Nanobody replacements against bacterial ribosomal protein uS17

The target was the bacterial small ribosomal subunit protein uS17.

Target sequence: MSERGFNRTIKGVVVSNKMDKTIVIRAERLVKHPVFHKYTRKHVKYMVHDEKNECKVGDTVIVMESRPLSRLKRWRMLRIVAKAE

Starting nanobody, numbered sequentially along the chain: QVQLVETGGGLVQAGGSLRLSCAASGSTSGILQVGWFRQAPGKEREFVATIGWREDITYYADSVKGRFTISRDNGKNMVYLQMHSLKPEDTAIYYCAAKTLNEDNPYSYTDYWGQGTQVTVSS

Backbone model:
């Protein structure tokens, strides 16, 4: 287990920014099938805190796992890496 | 390529204070987070604190909360660890590390590490 690493981060695309200081992103994950031992792609949505309201639908972002203020797992905006056209 | 240089370590009596500095140079635009880690003799390296490179998002190990403060100077590519109320168990080599985004591979990150600075807390 990598207990000494940085916070977990994921890359995703903003699919909603309609709520104040909150975006929804869609991220792609590769999931290994336990029986067939081949990978499939799955899309997962995450609710992400955007304190500055800086993200727009279509932006590619890096988000960071938020903790330890509560037991709830939360994500927060870290970096916009590509803006929507 | 990111280069990290720690300074500010030394010998201090228990209850004292030190401020560690980490200077980042090279291709710093890809840095996502910078952190301090420490390793005492005979122990595994442990997390101390992290700060976002452009965001004011900080995390602290439980053992240092309330005593240590991580900060940065946006214009100077510097990250600091202000240490107060030092204890003999804080004695360790302190490392600065940076998690960086690999622009050529969107699924990977590269971590860079400094050479470390010794902090010794005597009773």
């Amino acid at each position: 287990m990598s207990e000494r690493g940085f916070n977990r981060t994921i890359k995703g695309v903003v699919v909603s920014n309609k709520m104040d200081k909150t975006i929804v992103i869609r991220a792609e994950r590769l999931v290994k099938h336990p029986v067939f031992h081949k990978y499939t792609r799955k899309h997962v949505k995450y609710m992400v805190h955007d304190e500055k309201n800086e993200c727009k639908v279509g932006d590619t972002v890096i988000v960071m796992e938020s903790r330890p203020l509560s037991r709830l797992k939360r994500w927060r905006m870290l970096r916009i890496v590509a803006k929507a056209e | 390529q990111v280069q990290l240089v720690e300074t500010g370590g030394g010998l201090v009596q228990a209850g004292g204070s030190l401020r560690l500095s980490c200077a980042a140079s090279g291709s710093t635009s890809g840095i996502l987070q910078v952190g301090w880690f420490r390793q005492a003799p005979g122990k595994e390296r442990e997390f101390v604190a992290t700060i976002g490179w452009r965001e004011d998002i900080t995390y602290y190990a439980d053992s240092v909360k309330g005593r240590f403060t991580i900060s940065r100077d946006n214009g100077k590519n510097m990250v600091y660890l202000q240490m107060h109320s030092l204890k003999p168990e804080d004695t360790a080599i302190y490392y600065c590390a940076a998690k960086t985004l690999n622009e050529d591979n969107p699924y990977s990150y590269t971590d860079y590490w400094g050479q470390g600075t010794q902090v010794t807390v005597s009773s």

All structures and outcomes here were computed rather than measured, with binding effects predicted from modelled interfaces.

The first mutant, K99L in CDR3, ranked lower than the starting sequence. Lys99 had rested against the target's Phe6 and hydrogen-bonded to Thr9 and the backbone of Asn7. Leucine cannot make those side-chain bonds, which may explain why no reliable binding arrangement emerged.

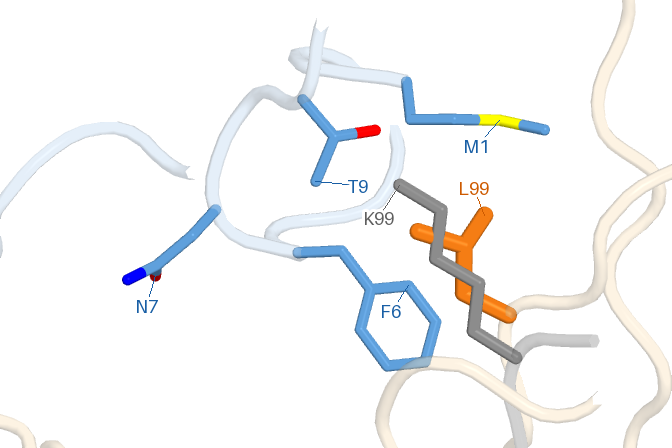
K99L near target Phe6, Asn7 and Thr9, with the old side chain in gray, the new one in orange and target residues in blue. The close-ups each come from a single predicted structure, whose polar contacts are dashed; the description keeps to bonds found in a majority of the models.

R54E in CDR2 left the ranking about the same. Arg54 had lain against the target's Arg79, placing like charges together. Glutamate kept the contact and formed a salt bridge, but the better charge match brought no clear gain, so the parent sequence stayed.

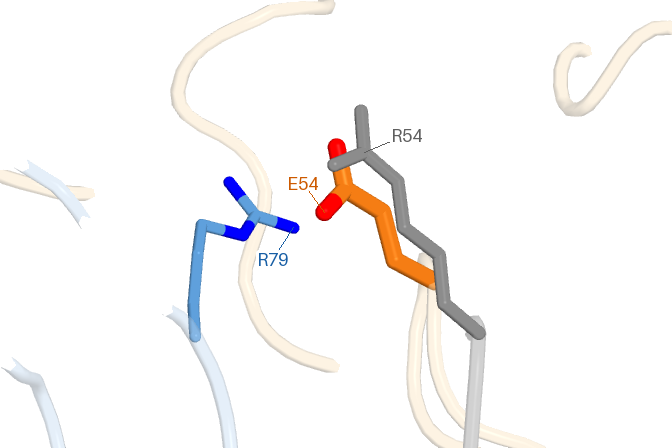
R54E beside target Arg79.

Combining T50D in CDR2 with A98I in CDR3 gave a poorer predicted binder. Thr50 had packed against the target's Phe6, while Ala98 only grazed it. The mutant could not be placed with confidence. A charge beside the ring or extra bulk at 98 could have been responsible.

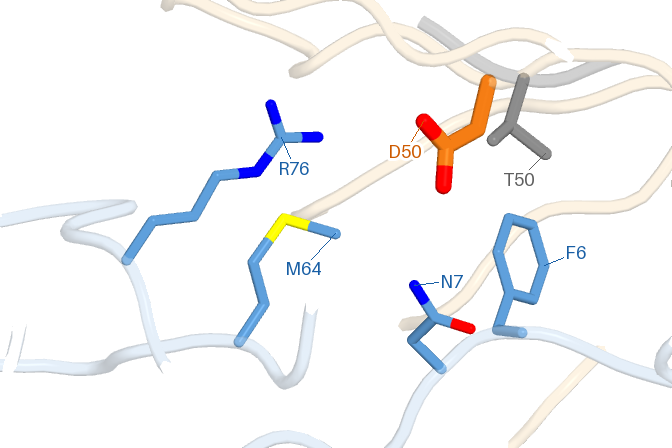
T50D with target Phe6, Asn7, Met64 and Arg76.

The triple mutant L32P, I57W and Y59Q also ranked lower. In CDR1, Leu32 had contacted target Ile62, Leu78 and Arg79. In CDR2, Ile57 had met target Met64 and Arg76, and Tyr59 had lain against Asn7, Met64 and Arg67 while hydrogen-bonding to the Glu65 backbone. With so much packing altered and no dependable model, no single replacement could be blamed.

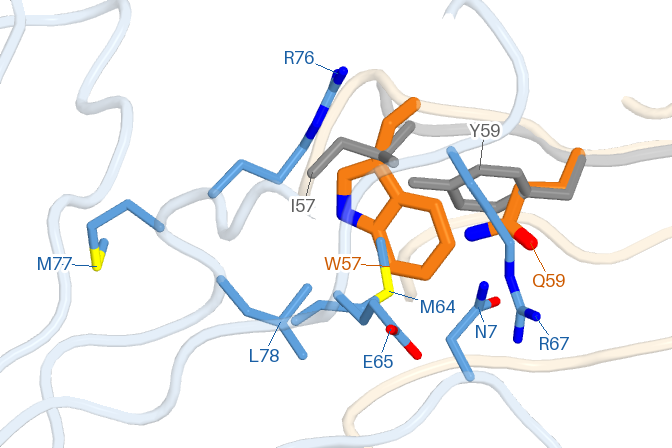
Y59Q and I57W overlaid on the parent's pose, near target Asn7, Met64, Arg67 and Arg76.

G35N in CDR1 was predicted to bind more weakly. Gly35 had sat at the edge of contact with the target's Phe6, so there may have been no room for a side chain, though the modelled complex was too uncertain to confirm this.

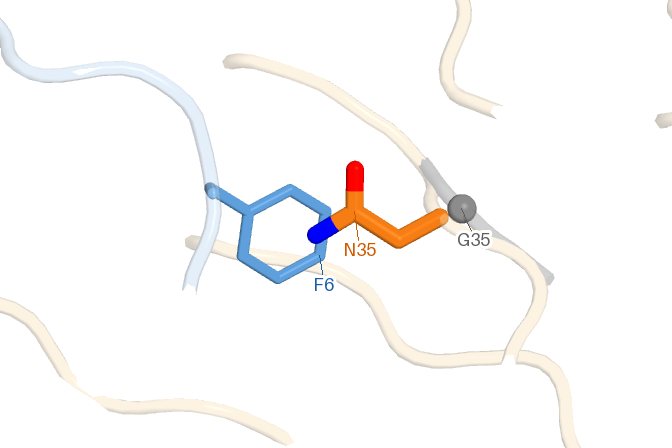
G35N overlaid on the parent's pose beside target Phe6.

T50Q ranked higher and became the parent sequence. Glutamine kept threonine's packing on the target's Phe6 and reached far enough to hydrogen-bond to the Asn7 backbone, which may have helped in this setting. Elsewhere, binder Glu55 gained a salt bridge to target Arg79, while binder Ser29 lost its backbone bond to that residue.

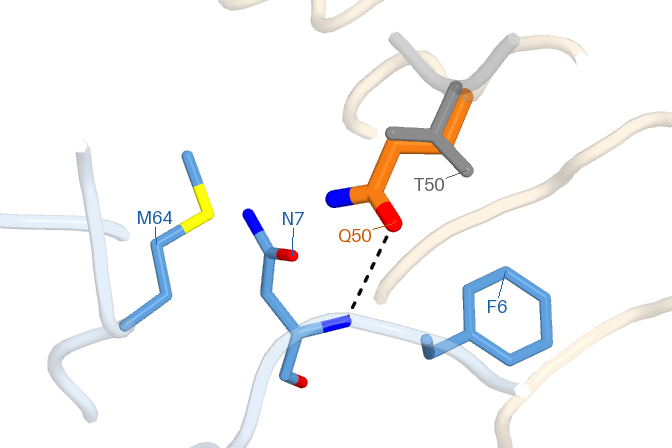
T50Q with target Phe6, Asn7 and Met64.

L32M together with Q50M was a poorer predicted binder than the new parent, and it had no convincing binding position. Leu32 had been touching target Ile62, and Gln50 had engaged Phe6 and Asn7. Methionine lacks both leucine's branched shape and glutamine's amide, and either difference could have mattered.

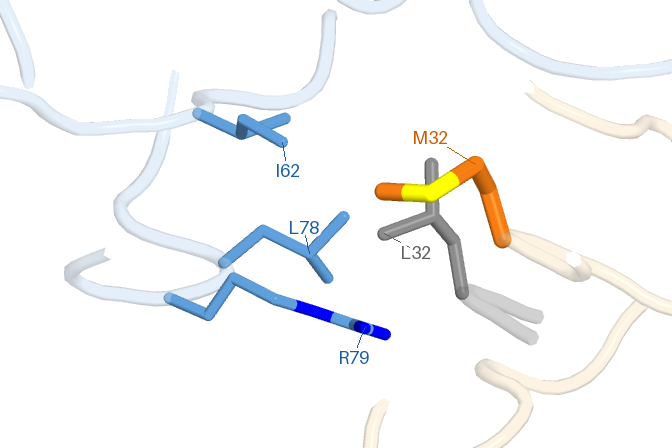
L32M near target Ile62, Leu78 and Arg79.

With E55R in CDR2, the ranking fell. Glu55 had packed on target Leu78 and paired with Arg79. Arginine kept the packing and paired with the target's Glu54 instead, but came close to its Lys52. Since the binder still carried Arg54, the loop may have become too positive for this patch.

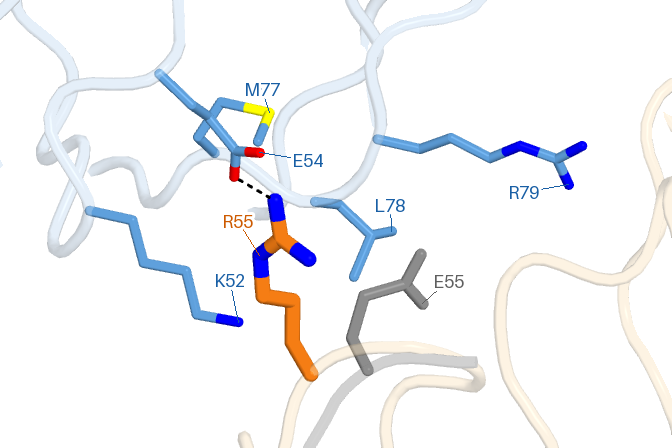
E55R among target Lys52, Glu54, Leu78 and Arg79.

The CDR3 pair L101F and Y107G was predicted to bind more tightly, and both were carried forward. Leu101 had contacted only target Ile62, whereas phenylalanine also covered Arg79 and Val81. Position 107 went from brushing target Glu28 to brushing Lys11, and binder Pro106 settled against Val81. Wider hydrophobic coverage was a plausible cause, although neither replacement was tried alone.

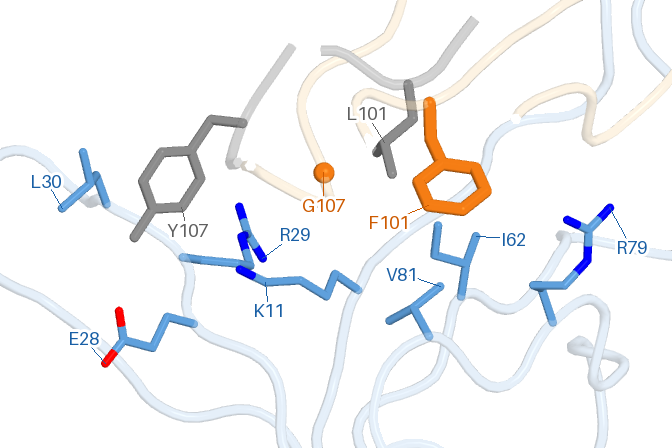
L101F and Y107G with target Lys11, Glu28, Ile62, Arg79 and Val81.

A98Q ranked far lower. Like alanine, glutamine made only marginal contact with the target's Phe6, and the contacts did not explain the drop. Along with the earlier mutant containing A98I, it suggested that this position needed to stay small.

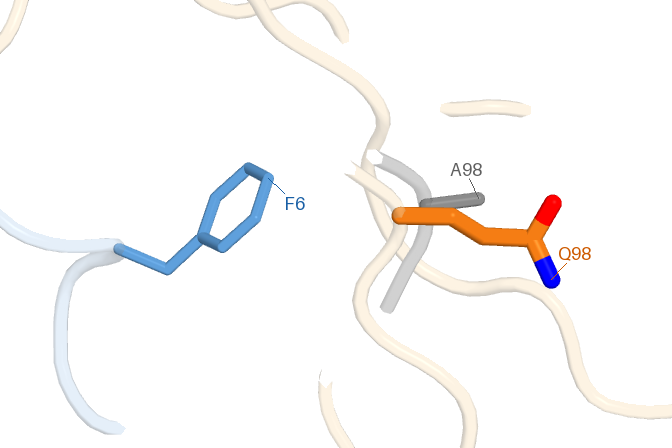
A98Q beside target Phe6.

R54E, E55R and Y59D together gave a better predicted binder, which became the parent sequence. Binder Glu54 replaced repulsion from target Arg79 with a salt bridge. Arg55 paired with the target's Glu54, while giving up a salt bridge to Lys52 and sitting near its like charge. Asp59 traded tyrosine's packing on target Asn7, Met64 and Ser66 for a salt bridge to Arg4 and a hydrogen bond to Asn7. In earlier parents, R54E alone had been neutral and E55R alone unfavorable, so the gain may have come from Asp59 or from the combined charge pattern.

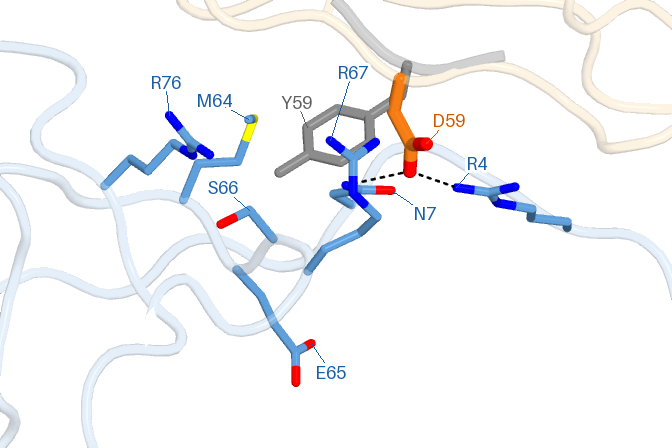
Y59D near target Arg4, Asn7, Met64 and Ser66.

Q33D in CDR1 with P106N in CDR3 was predicted to bind more weakly. Gln33 had touched target Phe6, Met64 and Leu78 and hydrogen-bonded to the Asn7 backbone, but aspartate retained only Phe6. Asn106 lost proline's contacts with target Lys11 and Val81. Both replacements removed packing, and a short charged side chain probably suited the greasy surface around 33 poorly.

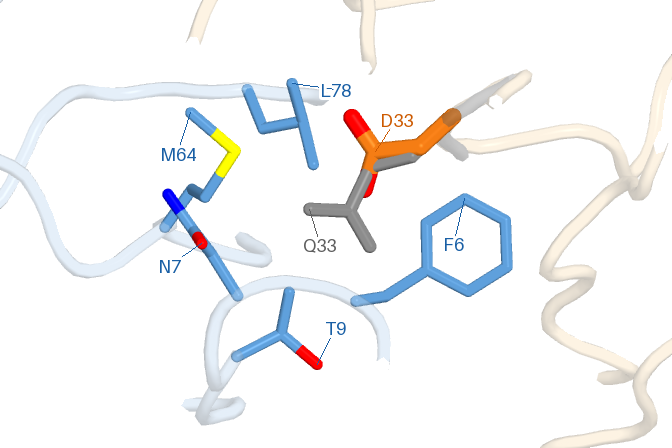
Q33D with target Phe6, Asn7, Met64 and Leu78.

On its own, L32P ranked far lower. Proline still touched target Ile62 but lost leucine's contacts with Leu78 and Arg79, and binder Phe101 came away from Val81. Its short, rigid ring probably filled the site less well and may have distorted CDR1.

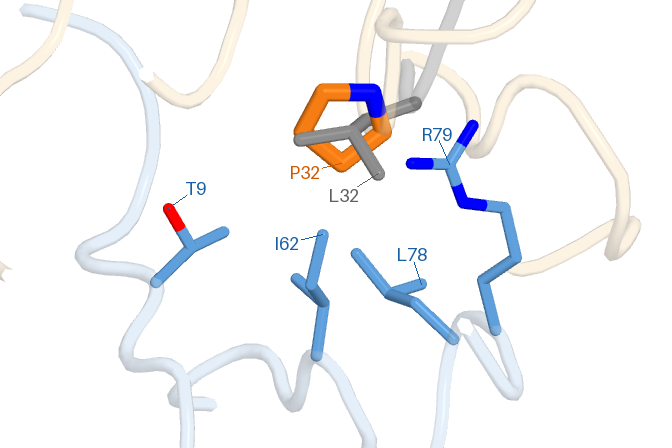
L32P near target Ile62, Leu78 and Arg79.

Q50S made little difference to the ranking and was not kept. Serine stayed against target Phe6 but lost glutamine's packing and hydrogen bonds with Asn7. Binder Lys99 regained its bond to the Asn7 backbone, perhaps compensating. Glutamine's bonds were therefore apparently dispensable in this parent.

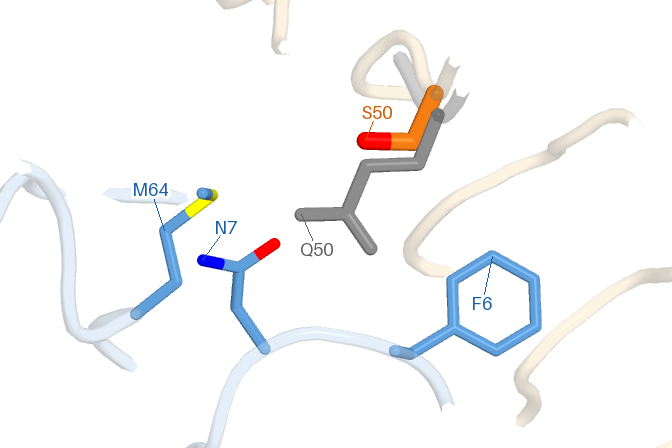
Q50S with target Phe6, Asn7 and Met64.

Y109V in CDR3 likewise ranked about level with the parent, which stayed unchanged. Tyrosine had hydrogen-bonded to target Thr9, which valine only skimmed, while binder Asp111 gained contact with Phe6. The tyrosine bond seemed to contribute little overall.

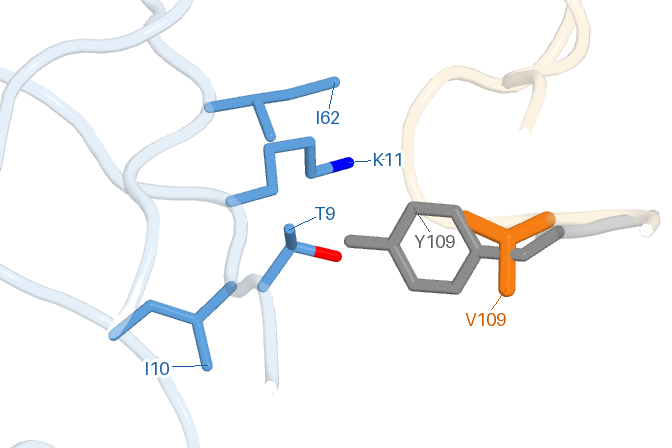
Y109V near target Thr9, Lys11 and Ile62.

Q33L was predicted to bind more tightly and was adopted. Leucine kept the contacts with target Phe6, Met64 and Leu78 but gave up glutamine's bond to the Asn7 backbone, which binder Lys99 now supplied. Binder Asp62 also gained a salt bridge to target Arg67. A nonpolar side chain probably matched its hydrophobic neighbors better, consistent with the weaker result for the mutant containing Asp33.

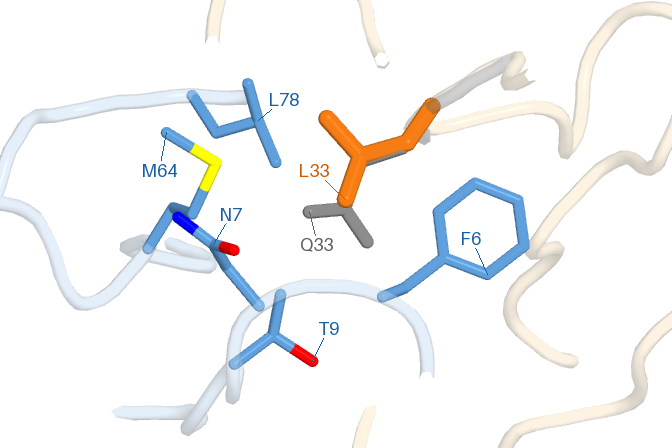
Q33L among target Phe6, Asn7, Met64 and Leu78.

I31Y in CDR1 with G52E in CDR2 was a much poorer predicted binder. Tyr31 preserved isoleucine's backbone hydrogen bond to target Arg79. Gly52 had made no stable contact, whereas glutamate paired with target Arg76 and touched Leu78. However, binder Gln50 lost its Phe6 packing and its bonds to Asn7. The added bulk may have shifted the interface, though the two replacements were not separated.

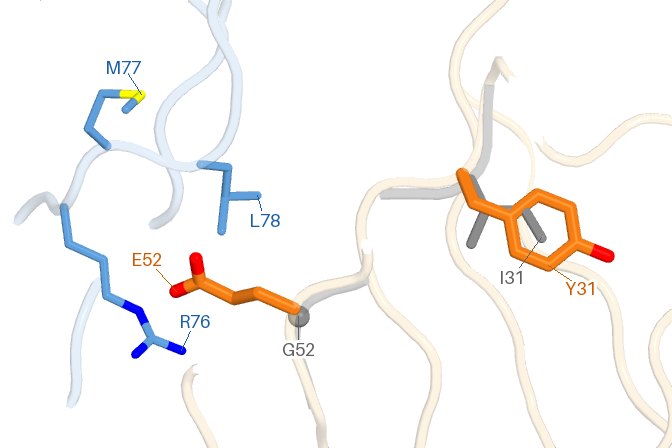
G52E and I31Y with target Arg76, Met77 and Leu78.

The best design overall was the parent sequence established by Q33L, which also carried T50Q, R54E, E55R, Y59D, L101F and Y107G. It ranked far higher than the start and had a confidently predicted interface.

Final sequence: QVQLVETGGGLVQAGGSLRLSCAASGSTSGILLVGWFRQAPGKEREFVAQIGWERDITDYADSVKGRFTISRDNGKNMVYLQMHSLKPEDTAIYYCAAKTFNEDNPGSYTDYWGQGTQVTVSS

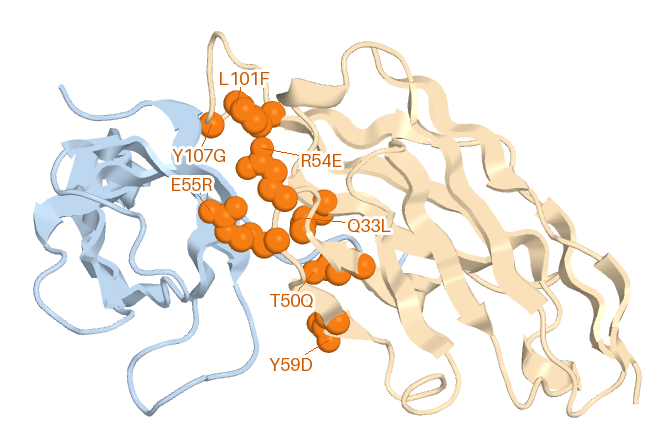
The final complex, with the target in pale blue, the binder in pale orange and side chains differing from the start as orange spheres.

For this target, the predictions favored close packing around Phe6 and across the strand surface formed by Ile62, Met64, Leu78 and Val81. On the binder, that meant leucines at 32 and 33, with Phe37, Ile57 and Ala97 alongside, and Phe101 as introduced together with Gly107. Target Asn7 and Thr9 suited polar partners, particularly binder Lys99. Position 50 accepted glutamine or serine, and Tyr109 was replaceable by valine.

Charges were favored as a set: binder Glu54 facing target Arg79, binder Arg55 facing target Glu54, and binder Asp59 facing target Arg4. A new salt bridge alone did not ensure a better rank. The predictions argued against proline at 32, leucine at 99, enlarging Gly35 or Ala98, and Arg55 without the accompanying acidic replacements. Aspartate at 33 or 50, tyrosine at 31 and glutamate at 52 also looked risky, though each appeared only in combination with another replacement.